Interviewer: The target is a DUF6884 domain-containing protein from Flavobacteriales: MAKKVYVTYCSAEKSKETKDLPAIDRYESDRIDYVHALAKQDKARFMILSGKFGLLEPSTKIPYYDHLLKAFETNRLGKTVAKQLKQHKGISIVFHSHWIDKDMQVAPYIEVMTDACELAKIPFELMILDEEVSL

The starting nanobody, numbered sequentially along its chain, is: QVQLVESGGGLVQPGGRLRLSCAASGFTFKIIITQWYRQSPGTERELVAAILKNGQVVDYGDSVKGRFTISRDNAKTTVYLEMNSLKPEDTATYYCSAWTASQQYWGRGTQVTVSS

Structure prediction before any mutation:
């Protein structure tokens, strides 16, 4: 049975602290915190998909940045994420997001994750968050 | 140039079945999600079903669960909606929608009418 890794996408809201912060602290998002807690509850690993850096452990320190992932970047980022995924054996991805009609900005992240999982030959599942969870 | 074309709609008796098709052409970017929506006059458009490019079915609306099935062919150029046990309440215009990483596209719709 493949070990599940819960993933969710980054947020536009970020701490403006000038020092590098763990990814979980850099992004200011109730959604990210919710998925992190869900992973802990389910005893699953947790990672954050950054539009700039690819897959991040919650503890990975990252600088402040202001970058919106655009459609033309998804091929390159997908290859980066596929490379990261290949470092893990026997895993499957459960990508937690709002439905695309509620948060259209998720579209490029879904493409990155599905492309990366296809390239790395890792099972992918999209899990839709309850509407009550913040963006 | 970019097109989504629905077909397969029509008039059918209650309890009948239809298969809708959505053919995509002219796309230069990958389609990551294909959806079926429906709308009756005076109502809001409602999601019926969705399928990801890897074949995962993401949603079936509660009113159609167990009766409708979304699928795609092996060539991945056409997405289907198999509609069984049709009811008068299923009468609507059915729209195909597709997302690329950047935007959503809509077809023109196909009419399904369930009437005795």
């Amino acid at each position: 049975m493949a070990k599940k890794v819960y993933v969710t996408y980054c947020s536009a809201e970020k701490s403006k602290e000038t020092k590098d912060l763990p990814a979980i602290d850099r992004y200011e998002s109730d959604r990210i915190d919710y998925v992190h807690a869900l992973a802990k509850q389910d005893k699953a690993r947790f990672m954050i998909l950054s539009g700039k850096f690819g897959l991040l452990e919650p503890s990975t320190k990252i600088p402040y940045y202001d970058h919106l992932l655009k459609a033309f970047e998804t091929n390159r980022l997908g290859k980066t994420v596929a490379k990261q995924l290949k470092q893990h054996k026997g895993i499957s991805i459960v990508f937690h997001s709002h439905w695309i009609d509620k948060d259209m900005q998720v579209a490029p992240y879904i493409e990155v994750m599905t492309d990366a999982c296809e390239l790395a030959k890792i099972p992918f599942e999209l899990m839709i968050l309850d509407e009550e969870v913040s963006l | 140039q970019v097109q989504l074309v629905e077909s397969g709609g029509g008039l059918v008796q209650p309890g009948g079945r239809l298969r809708l098709s959505c053919a995509a052409s002219g796309f230069t970017f990958k389609i990551i999600i294909t959806q079926w929506y429906r709308q009756s006059p005076g109502t809001e458009r409602e999601l019926v079903a969705a399928i990801l490019k890897n074949g995962q079915v993401v949603d079936y609306g509660d009113s159609v669960k167990g009766r409708f099935t979304i699928s795609r062919d092996n060539a991945k150029t056409t997405v289907y909606l198999e509609m069984n046990s049709l009811k008068p309440e299923d009468t609507a215009t059915y729209y195909c929608s597709a997302w690329t990483a950047s935007q959503q596209y809509w077809g023109r719709g196909t009419q399904v009418t369930v009437s005795s």

Designer: All structures and binding outcomes here are computed predictions, untested by experiment.

Interviewer: The binder's Ile32, in CDR1, rests against the target's Ala107, Ile110 and Glu111. Should I expect I32W to leave binding intact, or change it?

Designer: Change it, much for the worse, by prediction. Tryptophan reaches the same residues, but contacts elsewhere go, including the binder's Lys53 salt bridge to target Asp115. The bulky ring probably disturbs the surrounding fit. The starting design remains the running best.

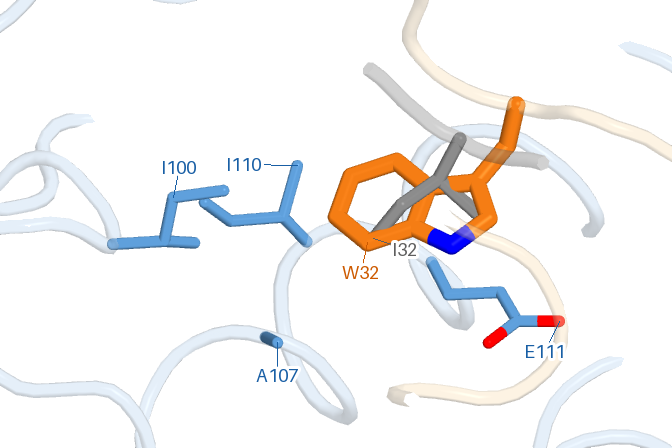
I32W beside target Ile100, Ala107, Ile110 and Glu111, with the old side chain gray, the new one orange and target residues blue. Only one of the repeated predictions is pictured each time, with dashes for its possible hydrogen bonds; the text counts only contacts that most of the models share.

Interviewer: In CDR2, the binder's Val58 lies against target Trp99, Leu126 and Ile128. Up, down, or flat: how does V58I affect binding?

Designer: Up, in the model. Isoleucine keeps those partners, and its extra carbon likely fills this hydrophobic patch more snugly. This variant becomes the running best.

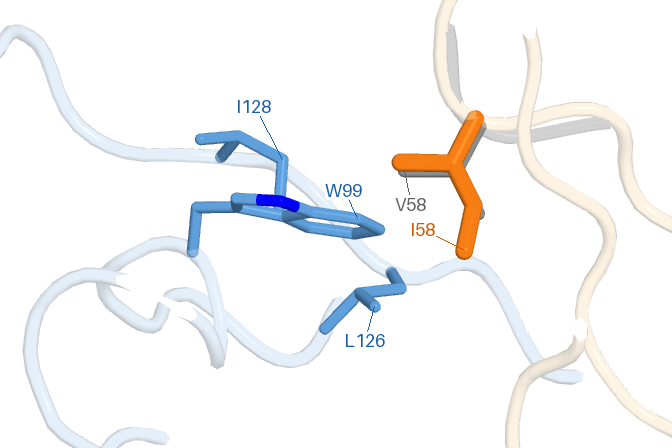
V58I with target Trp99, Leu126 and Ile128.

Interviewer: Consider K30R in CDR1, where the binder's lysine forms a salt bridge with target Asp115. Does it raise, lower, or preserve binding?

Designer: It raises predicted binding. Arginine pairs with target Glu111 instead and hydrogen-bonds to the backbone of target Ala71. Its broad charged tip can serve both, which seems to outweigh the binder's Lys53 losing its bridge to target Glu118. The running best now carries V58I and K30R.

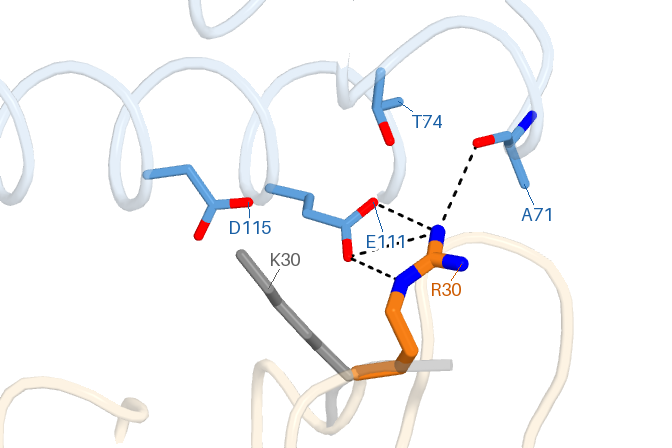
K30R with target Ala71, Thr74, Glu111 and Asp115.

Interviewer: The binder's Ser102, in CDR3, only grazes target Ala71 and Met104. Does S102G make a better binder?

Designer: No, it is predicted to make a far worse one. The glycine backbone hydrogen-bonds to target Glu111, but the binder shifts, and its Arg30 loses its hold on target Ala71 and Glu111. Glycine's flexibility may let the loop settle less favorably.

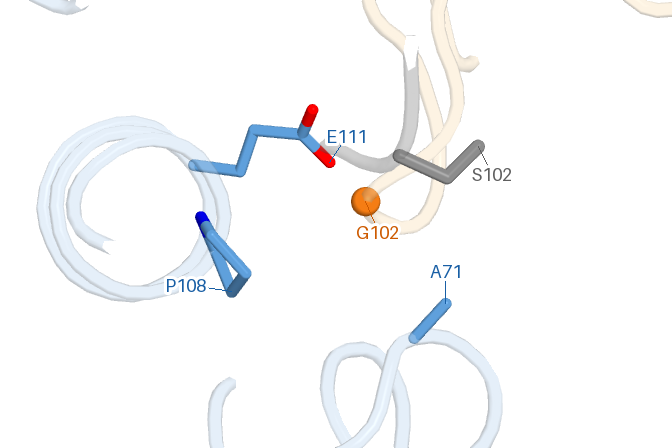
S102G with target Ala71, Pro108 and Glu111.

Interviewer: Back to the binder's Ile32, against target Ala107, Ile110 and Glu111. Can I32V be regarded as beneficial?

Designer: No, it is computed to be strongly detrimental. Valine, one carbon smaller, no longer reaches Ala107, and the binder's Gln35 loses a hydrogen bond to target Asp101. With larger and smaller residues both faring badly, the site appears selective for size.

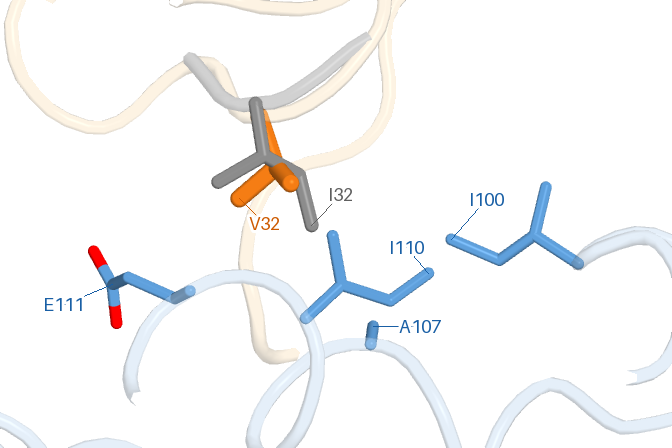
I32V with target Ile100, Ala107, Ile110 and Glu111.

Interviewer: The binder's Arg30 holds target Glu111 and the Ala71 backbone. What is the impact of R30I on binding strength?

Designer: Predicted strength decreases. Isoleucine merely brushes target Glu111 and Asp115 and can make neither polar link. The binder's Lys53 regains target Glu118, apparently without compensating. This acidic surface seems to suit a positive charge.

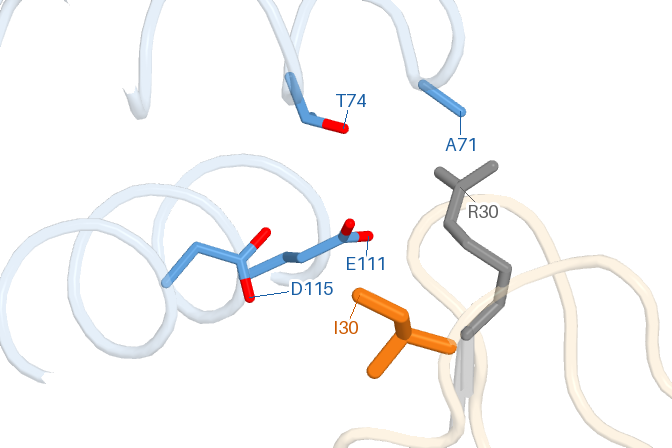
R30I with target Ala71, Thr74, Glu111 and Asp115.

Interviewer: The binder's Gln56, in CDR2, lies along target Glu125 and Leu126 and hydrogen-bonds to the Leu126 backbone. Should I expect Q56I to preserve binding, or change it?

Designer: Expect a large change for the worse. The model cannot place the binder reliably, so there are no new contacts to read. Isoleucine lacks an amide for bonding to that target strand, which is a plausible cause.

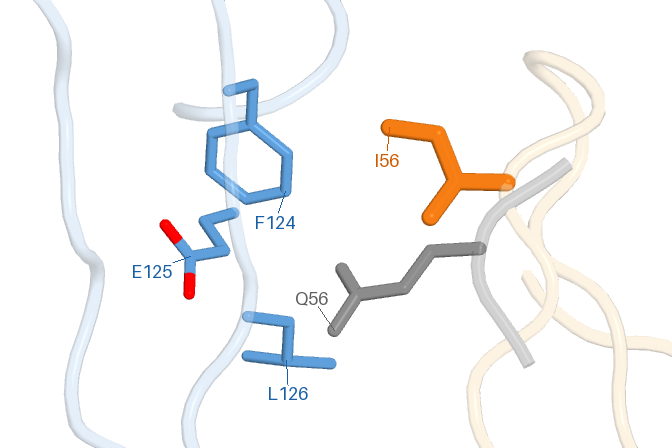
Q56I with target Phe124, Glu125 and Leu126.

Interviewer: Now I32T, again replacing the binder's isoleucine that meets target Ala107, Ile110 and Glu111. Is binding up, down, or flat?

Designer: Sharply down, as modelled. Threonine only skims target Ile110, Glu111 and Thr114, and the binder's Leu47 and Leu52 each lose a contact. Being smaller and more polar, it probably covers this helix face poorly.

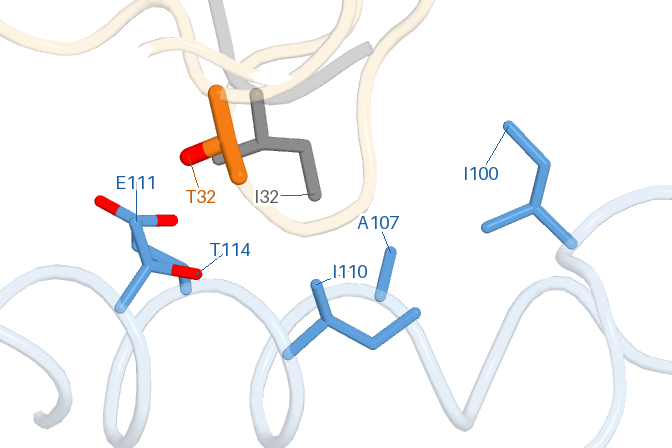
I32T with target Ile100, Ala107, Ile110, Glu111 and Thr114.

Interviewer: Consider T100A in CDR3, where the binder's threonine has only a glancing contact with target Ala107. Does it raise, lower, or preserve binding?

Designer: It lowers predicted binding greatly. Alanine makes no lasting contact, and the binder's Arg30, Ile32 and Ile33 each lose one, despite gains elsewhere. Threonine's own contact hardly explains this; perhaps it helps shape the loops.

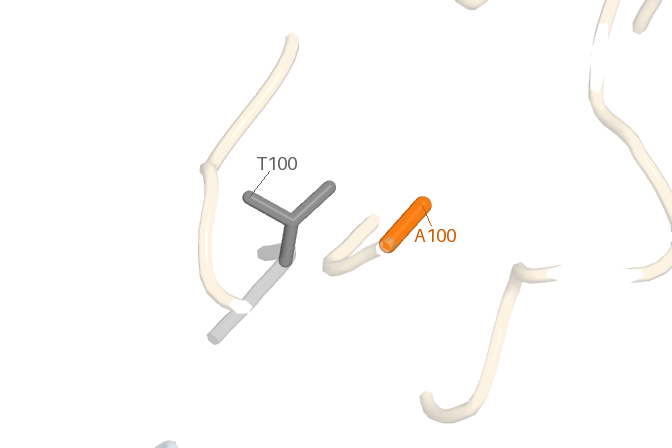
Close-up of T100A, with no target residue near enough to draw.

Interviewer: The binder's Ala50, in CDR2, sits against the target's Trp99. Does A50I improve the binder?

Designer: No, the prediction is far worse. Isoleucine still touches that tryptophan, but the binder's Gln35 loses contact with it, and both Gln35 and framework Tyr37 lose hydrogen bonds to target Asp101. The added bulk likely holds these surfaces apart.

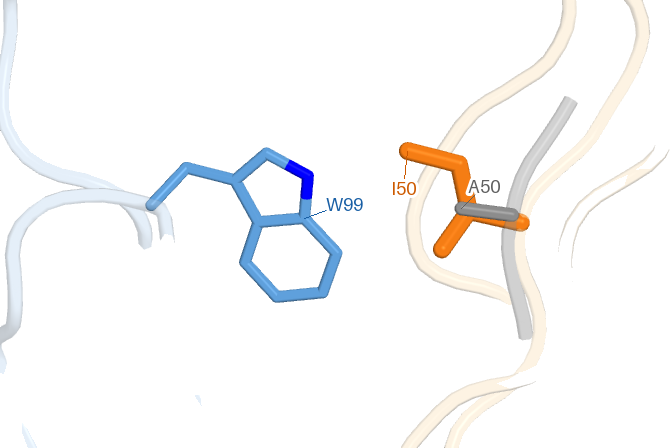
A50I with target Trp99.

Interviewer: In CDR2, the binder's Lys53 leans on target Thr114 and forms a salt bridge with Asp115. Can K53G be regarded as beneficial?

Designer: No, it is predicted to be very detrimental. Glycine makes no steady contact, and the binder's Arg30 leaves target Ala71 and Glu111 for Asp115 and Glu118. One positive side chain apparently cannot cover this acidic stretch alone.

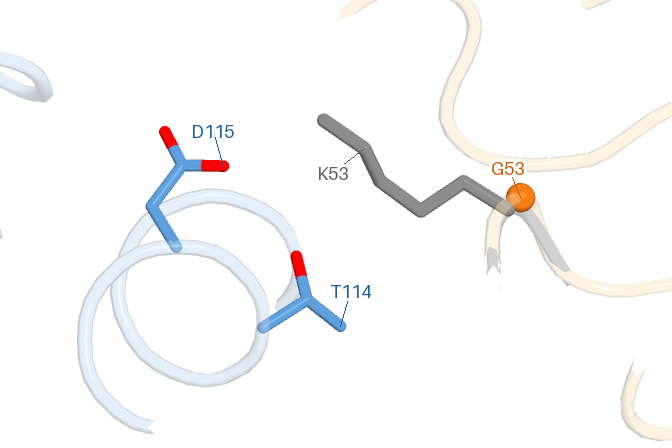
K53G with target Thr114 and Asp115.

Interviewer: The binder's Ala101, in CDR3, nestles among target Ala71, Pro108 and Glu111. What does A101L do to binding strength?

Designer: Computed strength decreases steeply, and no trustworthy binding arrangement emerges. I infer that the space holds a methyl group but is too tight for leucine.

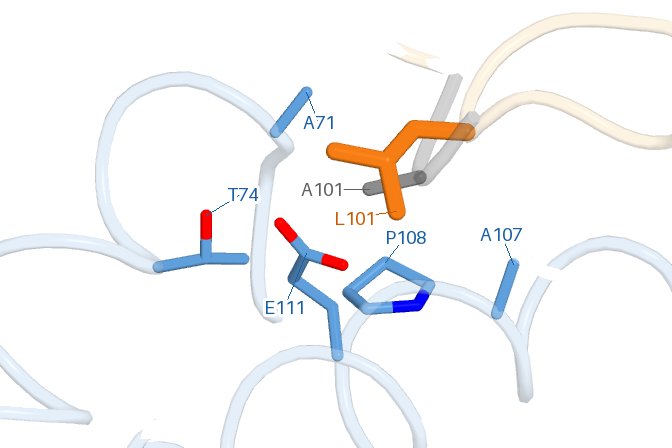
A101L with target Ala71, Thr74, Ala107, Pro108 and Glu111.

Interviewer: The binder's Gln104, also in CDR3, lightly touches target Asp101. Should I expect Q104F to leave binding intact, or change it?

Designer: Change it, much for the worse, in the model. Phenylalanine finds no stable partner, and the binder's Leu47, Leu52 and Ala101 each lose a contact. A nonpolar ring may suit the nearby aspartate poorly, though that leaves the distant losses unexplained.

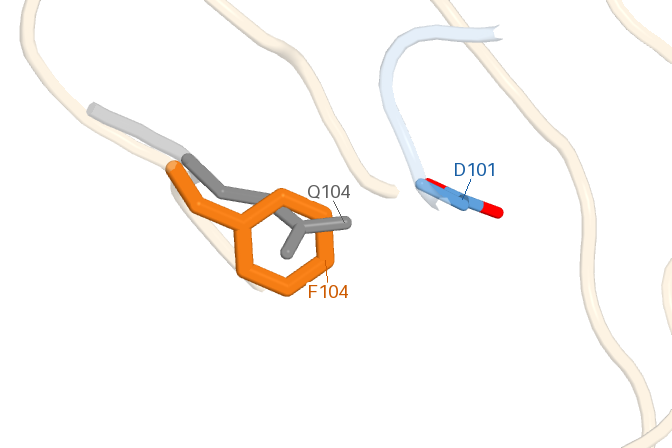
Q104F with target Asp101.

Interviewer: The binder's Leu52, in CDR2, presses against target Thr114 and Phe124. Up, down, or flat for L52F?

Designer: Far down, by prediction, with the binder's placement left uncertain. Phenylalanine is also hydrophobic, so the likelier problem is fitting a rigid ring between the target's helix and strand.

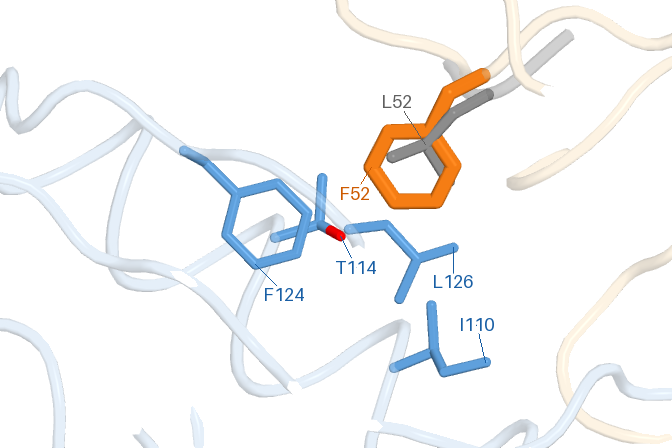
L52F with target Ile110, Thr114, Phe124 and Leu126.

Interviewer: Consider A101Y, at the binder's alanine among target Ala71, Pro108 and Glu111. Does it raise, lower, or preserve binding?

Designer: It lowers expected binding drastically, again without a dependable model of the complex. Tyrosine could offer a hydrogen bond but, like leucine, probably has no room.

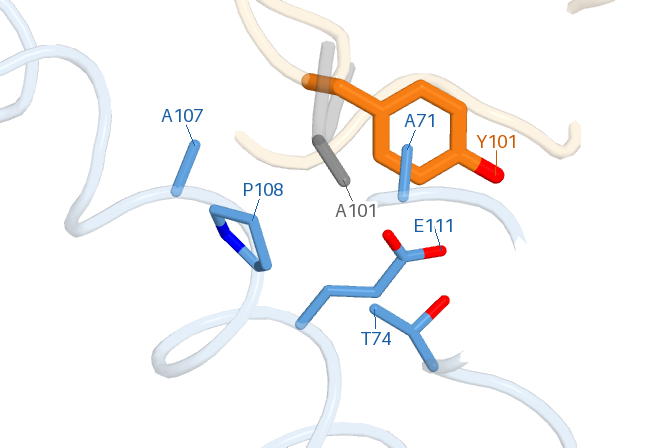
A101Y with target Ala71, Thr74, Ala107, Pro108 and Glu111.

Interviewer: Which design is best overall?

Designer: The one carrying V58I and K30R, which is predicted to bind better than the start and has a confidently modelled interface: QVQLVESGGGLVQPGGRLRLSCAASGFTFRIIITQWYRQSPGTERELVAAILKNGQVIDYGDSVKGRFTISRDNAKTTVYLEMNSLKPEDTATYYCSAWTASQQYWGRGTQVTVSS

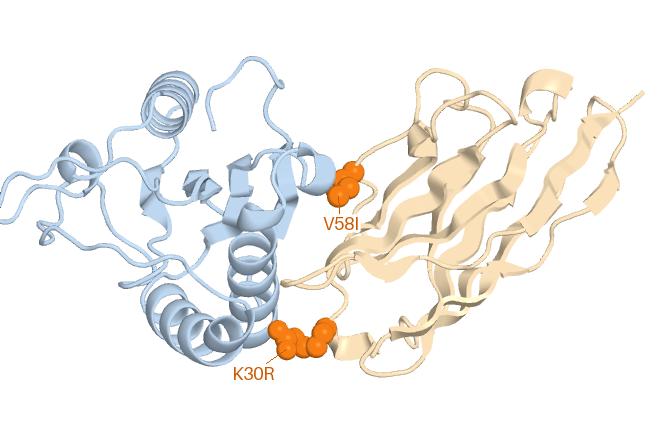
The final complex, with the target pale blue, the binder pale orange and the side chains that differ from the start as orange spheres.

Interviewer: What does this target want from a binder?

Designer: The predictions favor closely fitted hydrophobic side chains. On the binder, that means isoleucine at 32 against the target helix, isoleucine at 58 by target Trp99 and Leu126, leucine at 52 by target Phe124, and small alanines at 50 and 101. The binder's Ile33, Leu47 and Trp99 add packing, though no swap tests them.

They also favor positive charge facing the acidic helix, with binder Arg30 on target Glu111 and binder Lys53 on target Asp115. Hydrogen bonds complete the interface: the binder's Asn54 and Gln56 meet the target strand's backbone, while its Gln35, Tyr37 and Trp99 meet target Asp101.

The predictions argue against adding bulk at binder positions 32, 50, 52 and 101, shrinking 32, or removing the charge or polar group at 30, 53 and 56. They also favor keeping the binder's Thr100, Ser102 and Gln104, which hardly touch the target, yet each swap tried there carries a large predicted cost.